An arginine on one helix of this target, the carrier domain-containing protein from bacteria, offers a positive charge beside a patch of one phenylalanine and two tyrosines. The binder modelled against that site is a nanobody of 119 residues. All structures and effects on binding described here come from computation, and none has been measured.

Target sequence: MPDSEIEPLLDFIRRRLLKQNGVRVDADTPLFERRLIDSINILYLIGYVEKALGRRLTDDEIVMSNFRSARVIATTFLRG

Starting nanobody: QVQLAETGGGLVQPGGARTLSCAASESIDSFFFIGWYRQAPGKPRELVAEISHDGATRYGDSLKGRFTISRDNAANTVNLQMNNLAPEDTALYYCNAFQVGSNRNYDYWGQGTQVTVSS

Backbone model:
Amino acid sequence: MPDSEIEPLLDFIRRRLLKQNGVRVDADTPLFERRLIDSINILYLIGYVEKALGRRLTDDEIVMSNFRSARVIATTFLRG
Amino acid sequence: QVQLAETGGGLVQPGGARTLSCAASESIDSFFFIGWYRQAPGKPRELVAEISHDGATRYGDSLKGRFTISRDNAANTVNLQMNNLAPEDTALYYCNAFQVGSNRNYDYWGQGTQVTVSS
Repeated sequence: MPDSEIEPLLDFIRRRLLKQNGVRVDADTPLFERRLIDSINILYLIGYVEKALGRRLTDDEIVMSNFRSARVIATTFLRG
Repeated sequence: QVQLAETGGGLVQPGGARTLSCAASESIDSFFFIGWYRQAPGKPRELVAEISHDGATRYGDSLKGRFTISRDNAANTVNLQMNNLAPEDTALYYCNAFQVGSNRNYDYWGQGTQVTVSS
């Protein structure tokens, strides 16, 4: 999967969700380890995906295995 | 193209209050984030306050509860109430809106409105 589909999501995470400089996040970084993403930021991630898709996610789609990294989010929801 | 217009800046005495307003050319409910940043001379731009699409608010660390952000859907504006202003609050205040698209994201900035707190 080309990184061009993941890069807007990575930019969002890097610029809007992470509080501290120097934390490196790439497509495969586990988002819920080392407190990179807190509970409010999870809601922002869900909102991002819903806006990008143009629809609401179901409760079955909102599970941690679908949101564990930018690549998983993109391949699960944003591939088209 | 989204346009953002700030009003409400000017000169204010220490301890004073001021309300900034940001009018948007699209519904303010369409933005993922909308809010305020500021930049003092020689300093990096910093978050002042923002509202997310679901109504949650976030504030910059240096504000000590003195500022309140709100939306006015009837006027289609996002407002910043600033209380107990001090010289360190002197800055150019920018409205910012962030919009999520299907293939890319969009960042919109106003021209800024100057707030100057006399020393």

Residues are numbered sequentially along each chain, without an antibody numbering scheme. The arginine is the target's Arg16, and its aromatic neighbours are Phe12, Tyr44 and Tyr48. Each round mutates the nanobody and compares the result with the working design, the best one so far.

## Round 1: positions 52 and 107

The mutations are serine 52 to tyrosine and aspartate 107 to histidine. Ser52, in CDR2, rests against the target's Tyr44, while Asp107, in CDR3, forms salt bridges with its Arg15 and Arg16.

The variant ranks worse and is dropped, with no reliable binding pose. Crowding at 52 or the lost negative charge at 107 could be responsible.

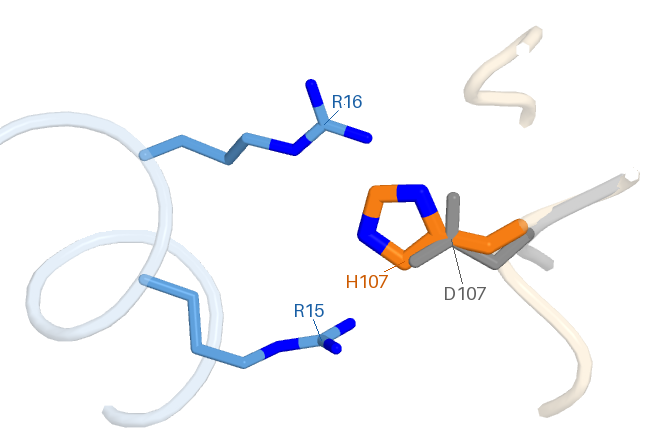
Aspartate 107 to histidine beside target Arg15 and Arg16, with the old side chain gray, the new one orange and target residues blue. In every panel, a dashed line is a polar contact in that particular model; the text follows the consensus of the predictions, so the two can differ.

## Round 2: positions 52, 53, 100 and 105

CDR2 receives serine 52 to asparagine and histidine 53 to serine, and CDR3 valine 100 to isoleucine and asparagine 105 to isoleucine. On the target, Ser52 touches Tyr44, His53 touches Gly47 and Lys51, and Val100 touches Tyr48, Lys51 and Ala52. Asn105 hydrogen-bonds to Tyr48 and the Pro8 backbone.

The set is predicted to impair binding, and its placement is uncertain. Isoleucine cannot make asparagine's side-chain hydrogen bonds, though any of the four changes may contribute.

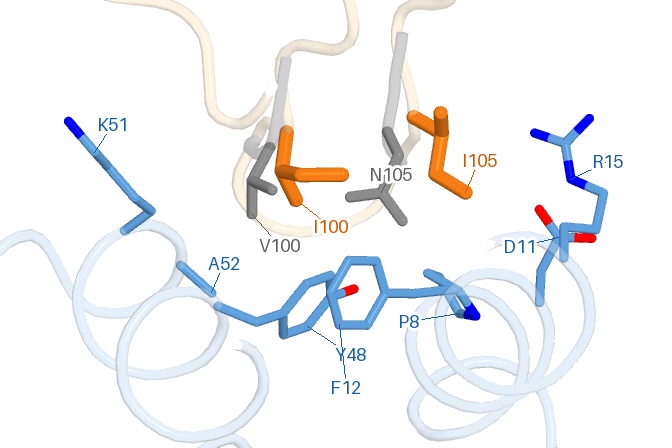
Valine 100 and asparagine 105, each to isoleucine, near target Pro8, Tyr48, Lys51 and Ala52.

## Round 3: positions 98 and 100

This round changes phenylalanine 98 to glutamine and valine 100 to glutamate. Phe98 lies against the target's Phe12 and Arg16, and Val100 against its Tyr48, Lys51 and Ala52.

The design ranks worse, without a convincing pose. Both mutations put polar groups where nonpolar ones made contact, probably making these positions costlier to bury.

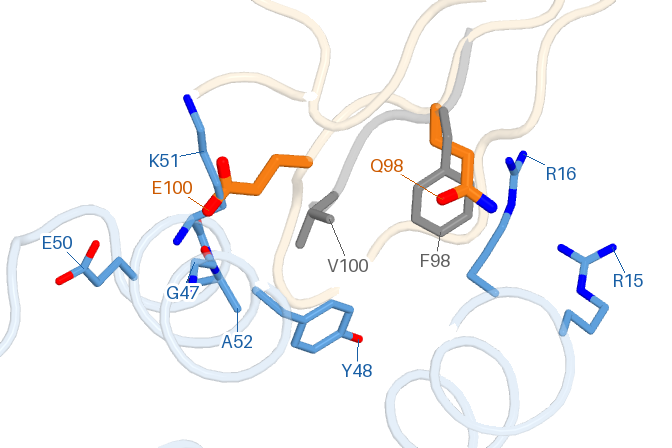
Phenylalanine 98 to glutamine and valine 100 to glutamate, near target Arg16, Tyr48 and Lys51.

## Round 4: position 54

The single mutation is aspartate 54 to glutamate, at a CDR2 residue with no lasting target contact.

It is predicted to improve binding and enters the working design. Glu54 forms a salt bridge with the target's Arg56, and the nanobody's Arg58 now leans on target Tyr44. One extra methylene apparently gives the acid enough reach, outweighing possible repulsion from the target's nearby Glu50.

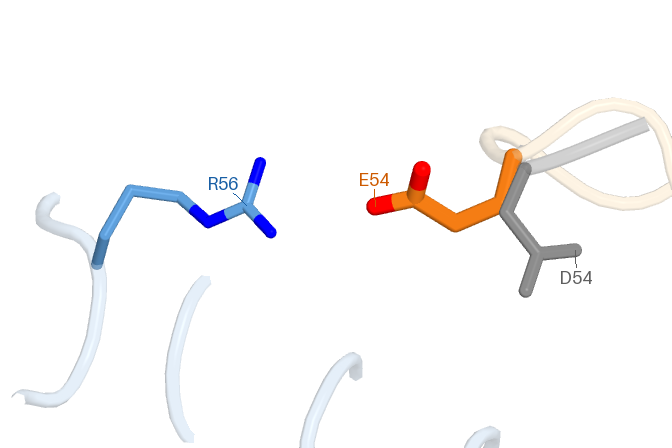
Aspartate 54 to glutamate beside target Arg56.

## Round 5: positions 33 and 107

Phenylalanine 33 to glutamate comes with aspartate 107 to tyrosine. Phe33, in CDR1, contacts the target's Arg16 and Tyr44, and Asp107 pairs with its Arg15.

The pair ranks far worse, and no dependable pose emerges. Burying an acid against the target's Tyr44 may be costly, as may surrendering the salt bridge.

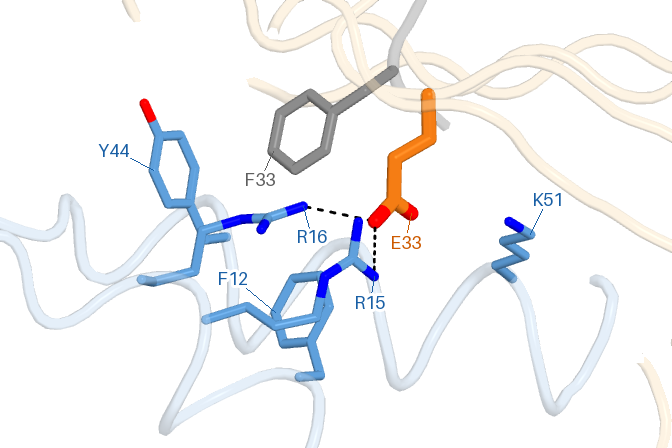
Phenylalanine 33 to glutamate among target Phe12, Arg16 and Tyr44.

## Round 6: positions 33 and 54

Next come phenylalanine 33 to tyrosine and glutamate 54 to arginine. Phe33 sits against target Arg16 and Tyr44, while Glu54 bridges to target Arg56.

Predicted binding is greatly impaired, and the pose is unresolved. An arginine at 54 would face a like charge in Arg56, and the added hydroxyl at 33 may lack room.

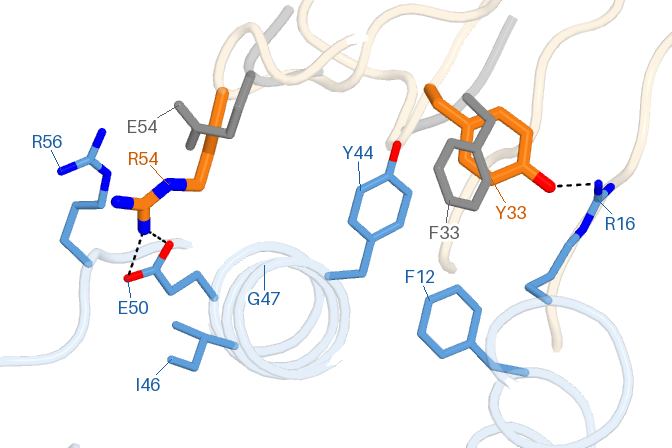
Phenylalanine 33 to tyrosine and glutamate 54 to arginine, near target Arg16, Tyr44, Glu50 and Arg56.

## Round 7: positions 32 and 96

The mutations are phenylalanine 32 to leucine in CDR1 and asparagine 96 to phenylalanine in CDR3. Phe32 spans the target's Phe12, Tyr44, Gly47, Tyr48 and Lys51, and Asn96 hydrogen-bonds to its Arg16.

This variant ranks better, so both are kept. Leu32 retains those partners except Tyr44, and the backbone of the nanobody's Asp29 gains a hydrogen bond to target Lys51. Phe96 only grazes target Arg16, which also loses contact with the nanobody's Phe98. Perhaps the smaller leucine lets CDR1 settle closer, but neither mutation is tested alone.

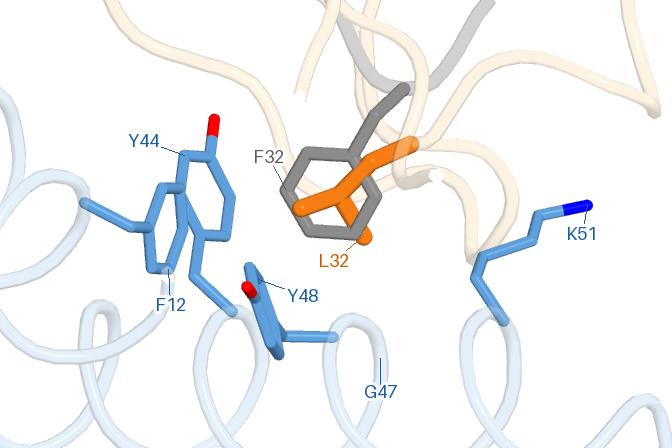
Phenylalanine 32 to leucine among target Phe12, Tyr44, Gly47, Tyr48 and Lys51.

## Round 8: positions 104 and 107

CDR3 takes arginine 104 to tyrosine and aspartate 107 to leucine. Arg104 brushes the target's Pro8, and Asp107 pairs with its Arg15.

The result ranks far worse and cannot be placed reliably. Leucine offers the target's arginines no countercharge, which is one plausible cause.

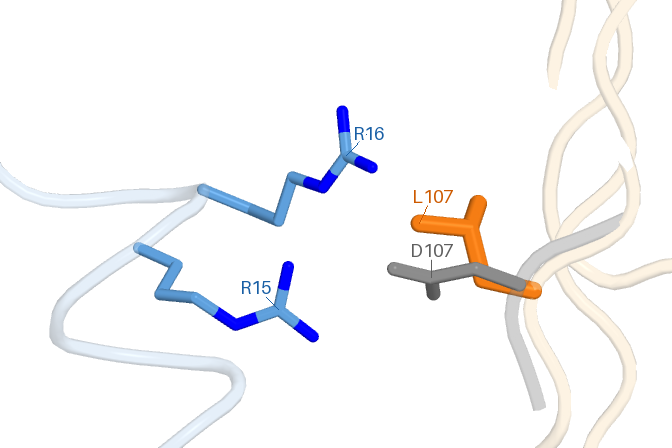
Aspartate 107 to leucine beside target Arg15 and Arg16.

## Round 9: positions 54 and 107

Here glutamate 54 to threonine joins aspartate 107 to threonine. The two acids form salt bridges with the target's Arg56 and Arg15, respectively.

Together they are predicted to impair binding. Neither threonine holds a target contact. The nanobody's Glu50 gains packing against target Tyr44, and its His53 a hydrogen bond to target Glu50, but these seem not to repay the lost charge pairs.

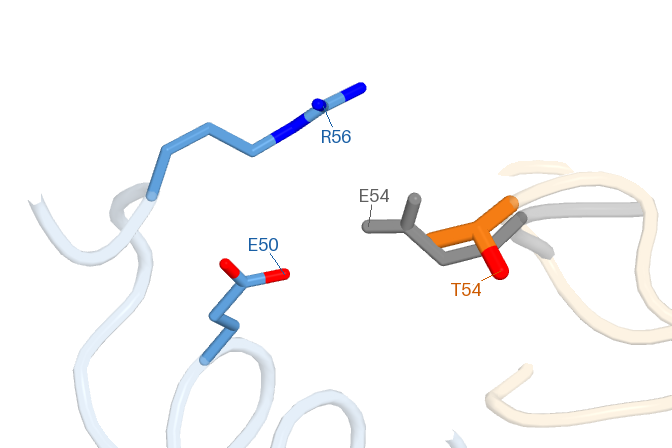
Glutamate 54 to threonine near target Glu50 and Arg56.

## Round 10: positions 29, 50, 96 and 105

This set comprises aspartate 29 to proline, glutamate 50 to lysine, phenylalanine 96 to methionine and asparagine 105 to lysine. The Asp29 backbone hydrogen-bonds to target Lys51, the nanobody's Glu50 to target Tyr44, and Asn105 to target Pro8 and Tyr48. Phe96 skims target Arg16.

It ranks far worse, with no credible pose. Two new lysines may be unwelcome near the target's arginines, and proline could distort CDR1.

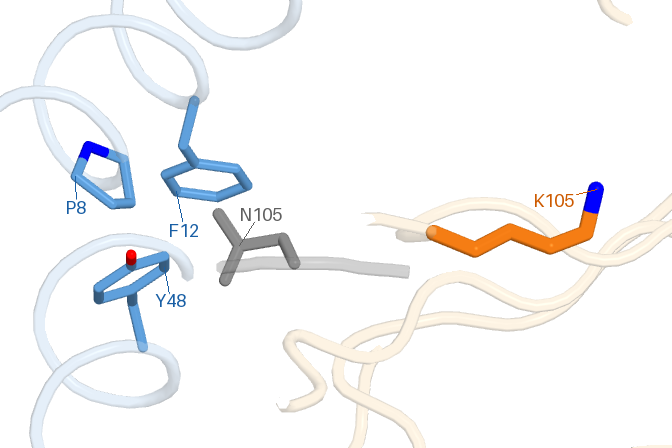
Asparagine 105 to lysine near target Pro8, Phe12 and Tyr48.

## Round 11: positions 56 and 100

Alanine 56 to valine is paired with valine 100 to leucine. Ala56, in CDR2, just reaches the target's Tyr44, while Val100 nestles against its Tyr48, Lys51 and Ala52.

The pair is predicted to impair binding severely, leaving the pose in doubt. Leucine is longer than valine and branches farther out, so it may fit that niche poorly.

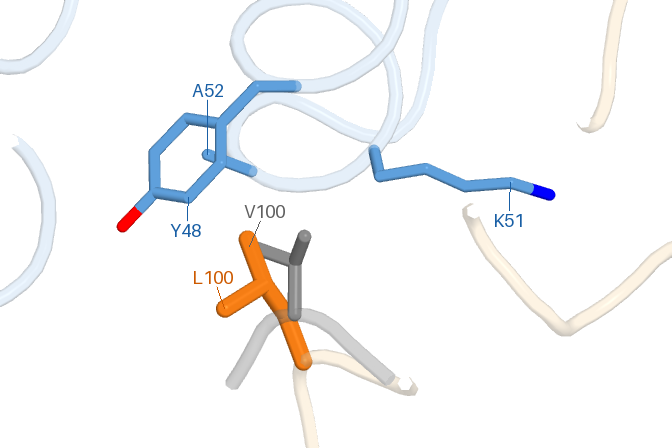
Valine 100 to leucine beside target Tyr48, Lys51 and Ala52.

## Round 12: positions 96 and 105

The changes are phenylalanine 96 to tyrosine and asparagine 105 to glutamine. Phe96 lightly contacts target Arg16, and Asn105 hydrogen-bonds to target Tyr48 and the Pro8 backbone.

Although both are conservative, the variant ranks far worse and lacks a trustworthy pose. Glutamine's extra length may misplace the amide, or the new hydroxyl at 96 may be hard to accommodate.

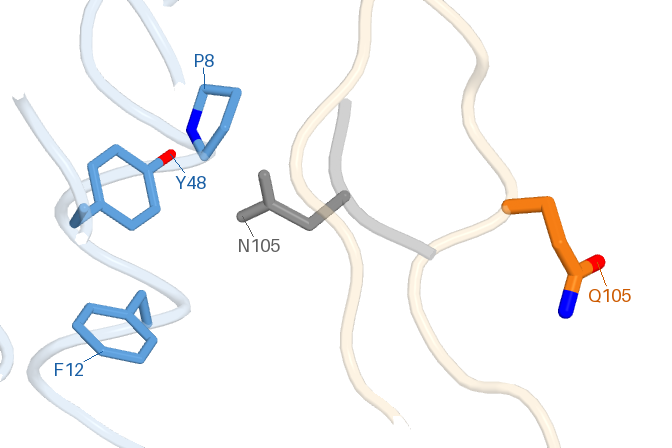
Asparagine 105 to glutamine near target Pro8, Phe12 and Tyr48.

## Round 13: positions 56 and 100

Alanine 56 to glycine accompanies valine 100 to isoleucine. Ala56 again has only marginal contact with the target's Tyr44, and Val100 meets its Tyr48, Lys51 and Ala52.

A large impairment of binding is predicted, with no settled pose. Every replacement of Val100 has fared poorly, suggesting a tight fit, although each came with other mutations. Glycine may also loosen CDR2.

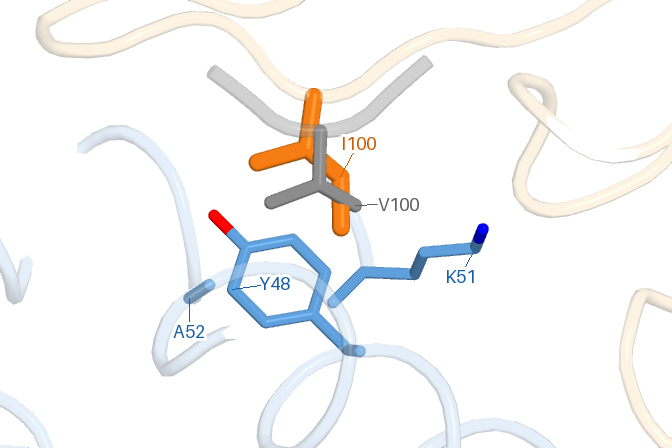
Valine 100 to isoleucine beside target Tyr48, Lys51 and Ala52.

## Round 14: positions 33 and 53

This round makes phenylalanine 33 to isoleucine and histidine 53 to tyrosine. Phe33 touches the target's Arg16 and Tyr44, and His53 its Gly47 and Lys51.

The variant ranks better and becomes the working design. Ile33 keeps both partners and adds target Phe12, while Tyr53 lies against target Lys51 and Arg56. A compact hydrophobe may suit the aromatic patch, and a broad ring can cover the stems of basic side chains. Their separate contributions are unknown.

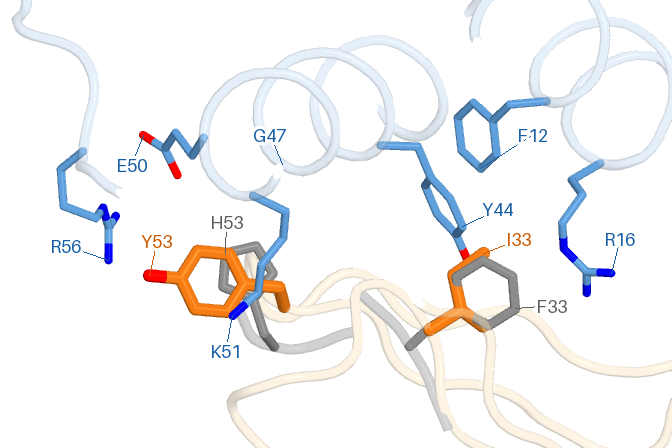
Phenylalanine 33 to isoleucine and histidine 53 to tyrosine, near target Phe12, Arg16, Tyr44, Lys51 and Arg56.

## Round 15: positions 52 and 102

The mutations are serine 52 to threonine and serine 102 to leucine. Ser52 rests on target Tyr44, whereas Ser102, in CDR3, has no consistent partner.

Binding is predicted to improve, and both carry forward. Thr52 stays on Tyr44, and neighbouring Tyr53 gains contact with target Gly47 and a hydrogen bond to target Glu50. Threonine's methyl may steady the loop without the reach of tyrosine or asparagine. Leu102 has no regular contact to explain any contribution.

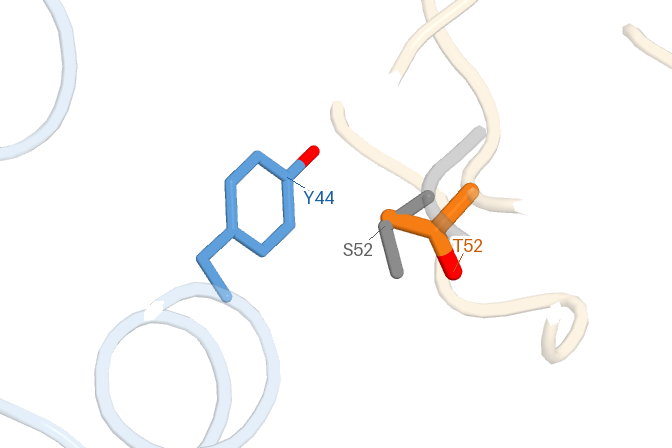
Serine 52 to threonine beside target Tyr44.

## Round 16: positions 31, 34, 56 and 96

Phenylalanine 31 to leucine and isoleucine 34 to methionine in CDR1 come with alanine 56 to isoleucine and phenylalanine 96 to asparagine. On the target, Phe31 grazes Lys51, Ala56 grazes Leu43 and Tyr44, and Phe96 now rests against Arg16. Ile34 has no stable contact.

The combination ranks better and is adopted. Ile56 packs against target Leu43, and the restored Asn96 hydrogen-bonds to target Arg16, although Asp107 loses its bridge to target Arg15. Leu31 and Met34 remain peripheral. The new hydrophobic contact and recovered bond are plausible reasons, but neither is isolated.

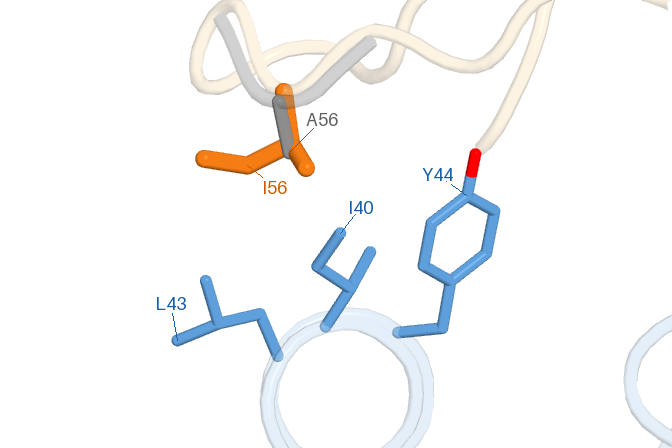
Alanine 56 to isoleucine near target Ile40, Leu43 and Tyr44.

## Round 17: positions 33, 50, 58 and 104

The mutations are isoleucine 33 to aspartate, glutamate 50 to tryptophan, arginine 58 to isoleucine and arginine 104 to valine. Ile33 contacts target Phe12 and Tyr44, and Arg104 brushes target Pro8. The nanobody's Glu50 pairs with target Arg16 and hydrogen-bonds to Tyr44. Arg58 lies on that same ring and hydrogen-bonds to target Asn41 and the Arg16 backbone.

The variant ranks far worse, with no clear pose. It probably dismantles a polar network while putting a charge into hydrophobic packing.

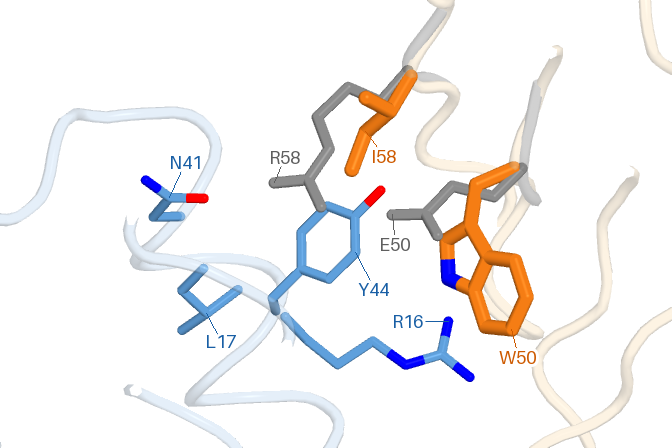
Glutamate 50 to tryptophan and arginine 58 to isoleucine, near target Arg16, Leu17, Asn41 and Tyr44.

## What the predictions favor

The best design is that of round 16, which ranks far better than the start and has a confidently predicted interface. It carries Leu31, Leu32, Ile33, Met34, Thr52, Tyr53, Glu54, Ile56 and Leu102.

Final nanobody: QVQLAETGGGLVQPGGARTLSCAASESIDSLLIMGWYRQAPGKPRELVAEITYEGITRYGDSLKGRFTISRDNAANTVNLQMNNLAPEDTALYYCNAFQVGLNRNYDYWGQGTQVTVSS

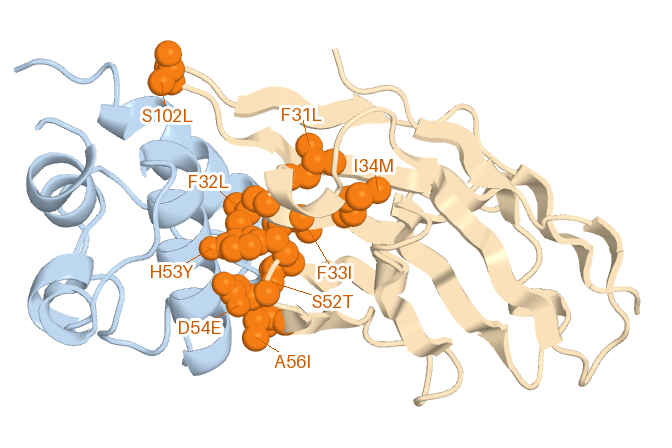
The final complex, with the target pale blue, the nanobody pale orange and side chains that differ from the start as orange spheres.

Around the target's Arg16, the predictions favor acids at nanobody positions 50 and 107, with Asn96 and Arg58 supplying hydrogen bonds. At 54 they favor glutamate, long enough to reach target Arg56.

The target's Phe12, Tyr44 and Tyr48 are best covered by the nanobody's nonpolar Leu32, Ile33, Phe98 and Val100, with small Thr52 alongside. Asn105 supplies hydrogen bonds to target Pro8 and Tyr48, Tyr53 covers target Gly47 and Lys51, and Ile56 meets target Leu43.

The predictions argue against polar or charged groups at 33 and 98, larger side chains at 100, replacing Asn105, and removing or reversing the acids at 50, 54 and 107. Only the glutamate at 54 was tested alone, so the other preferences are inferred from mutations made in combination.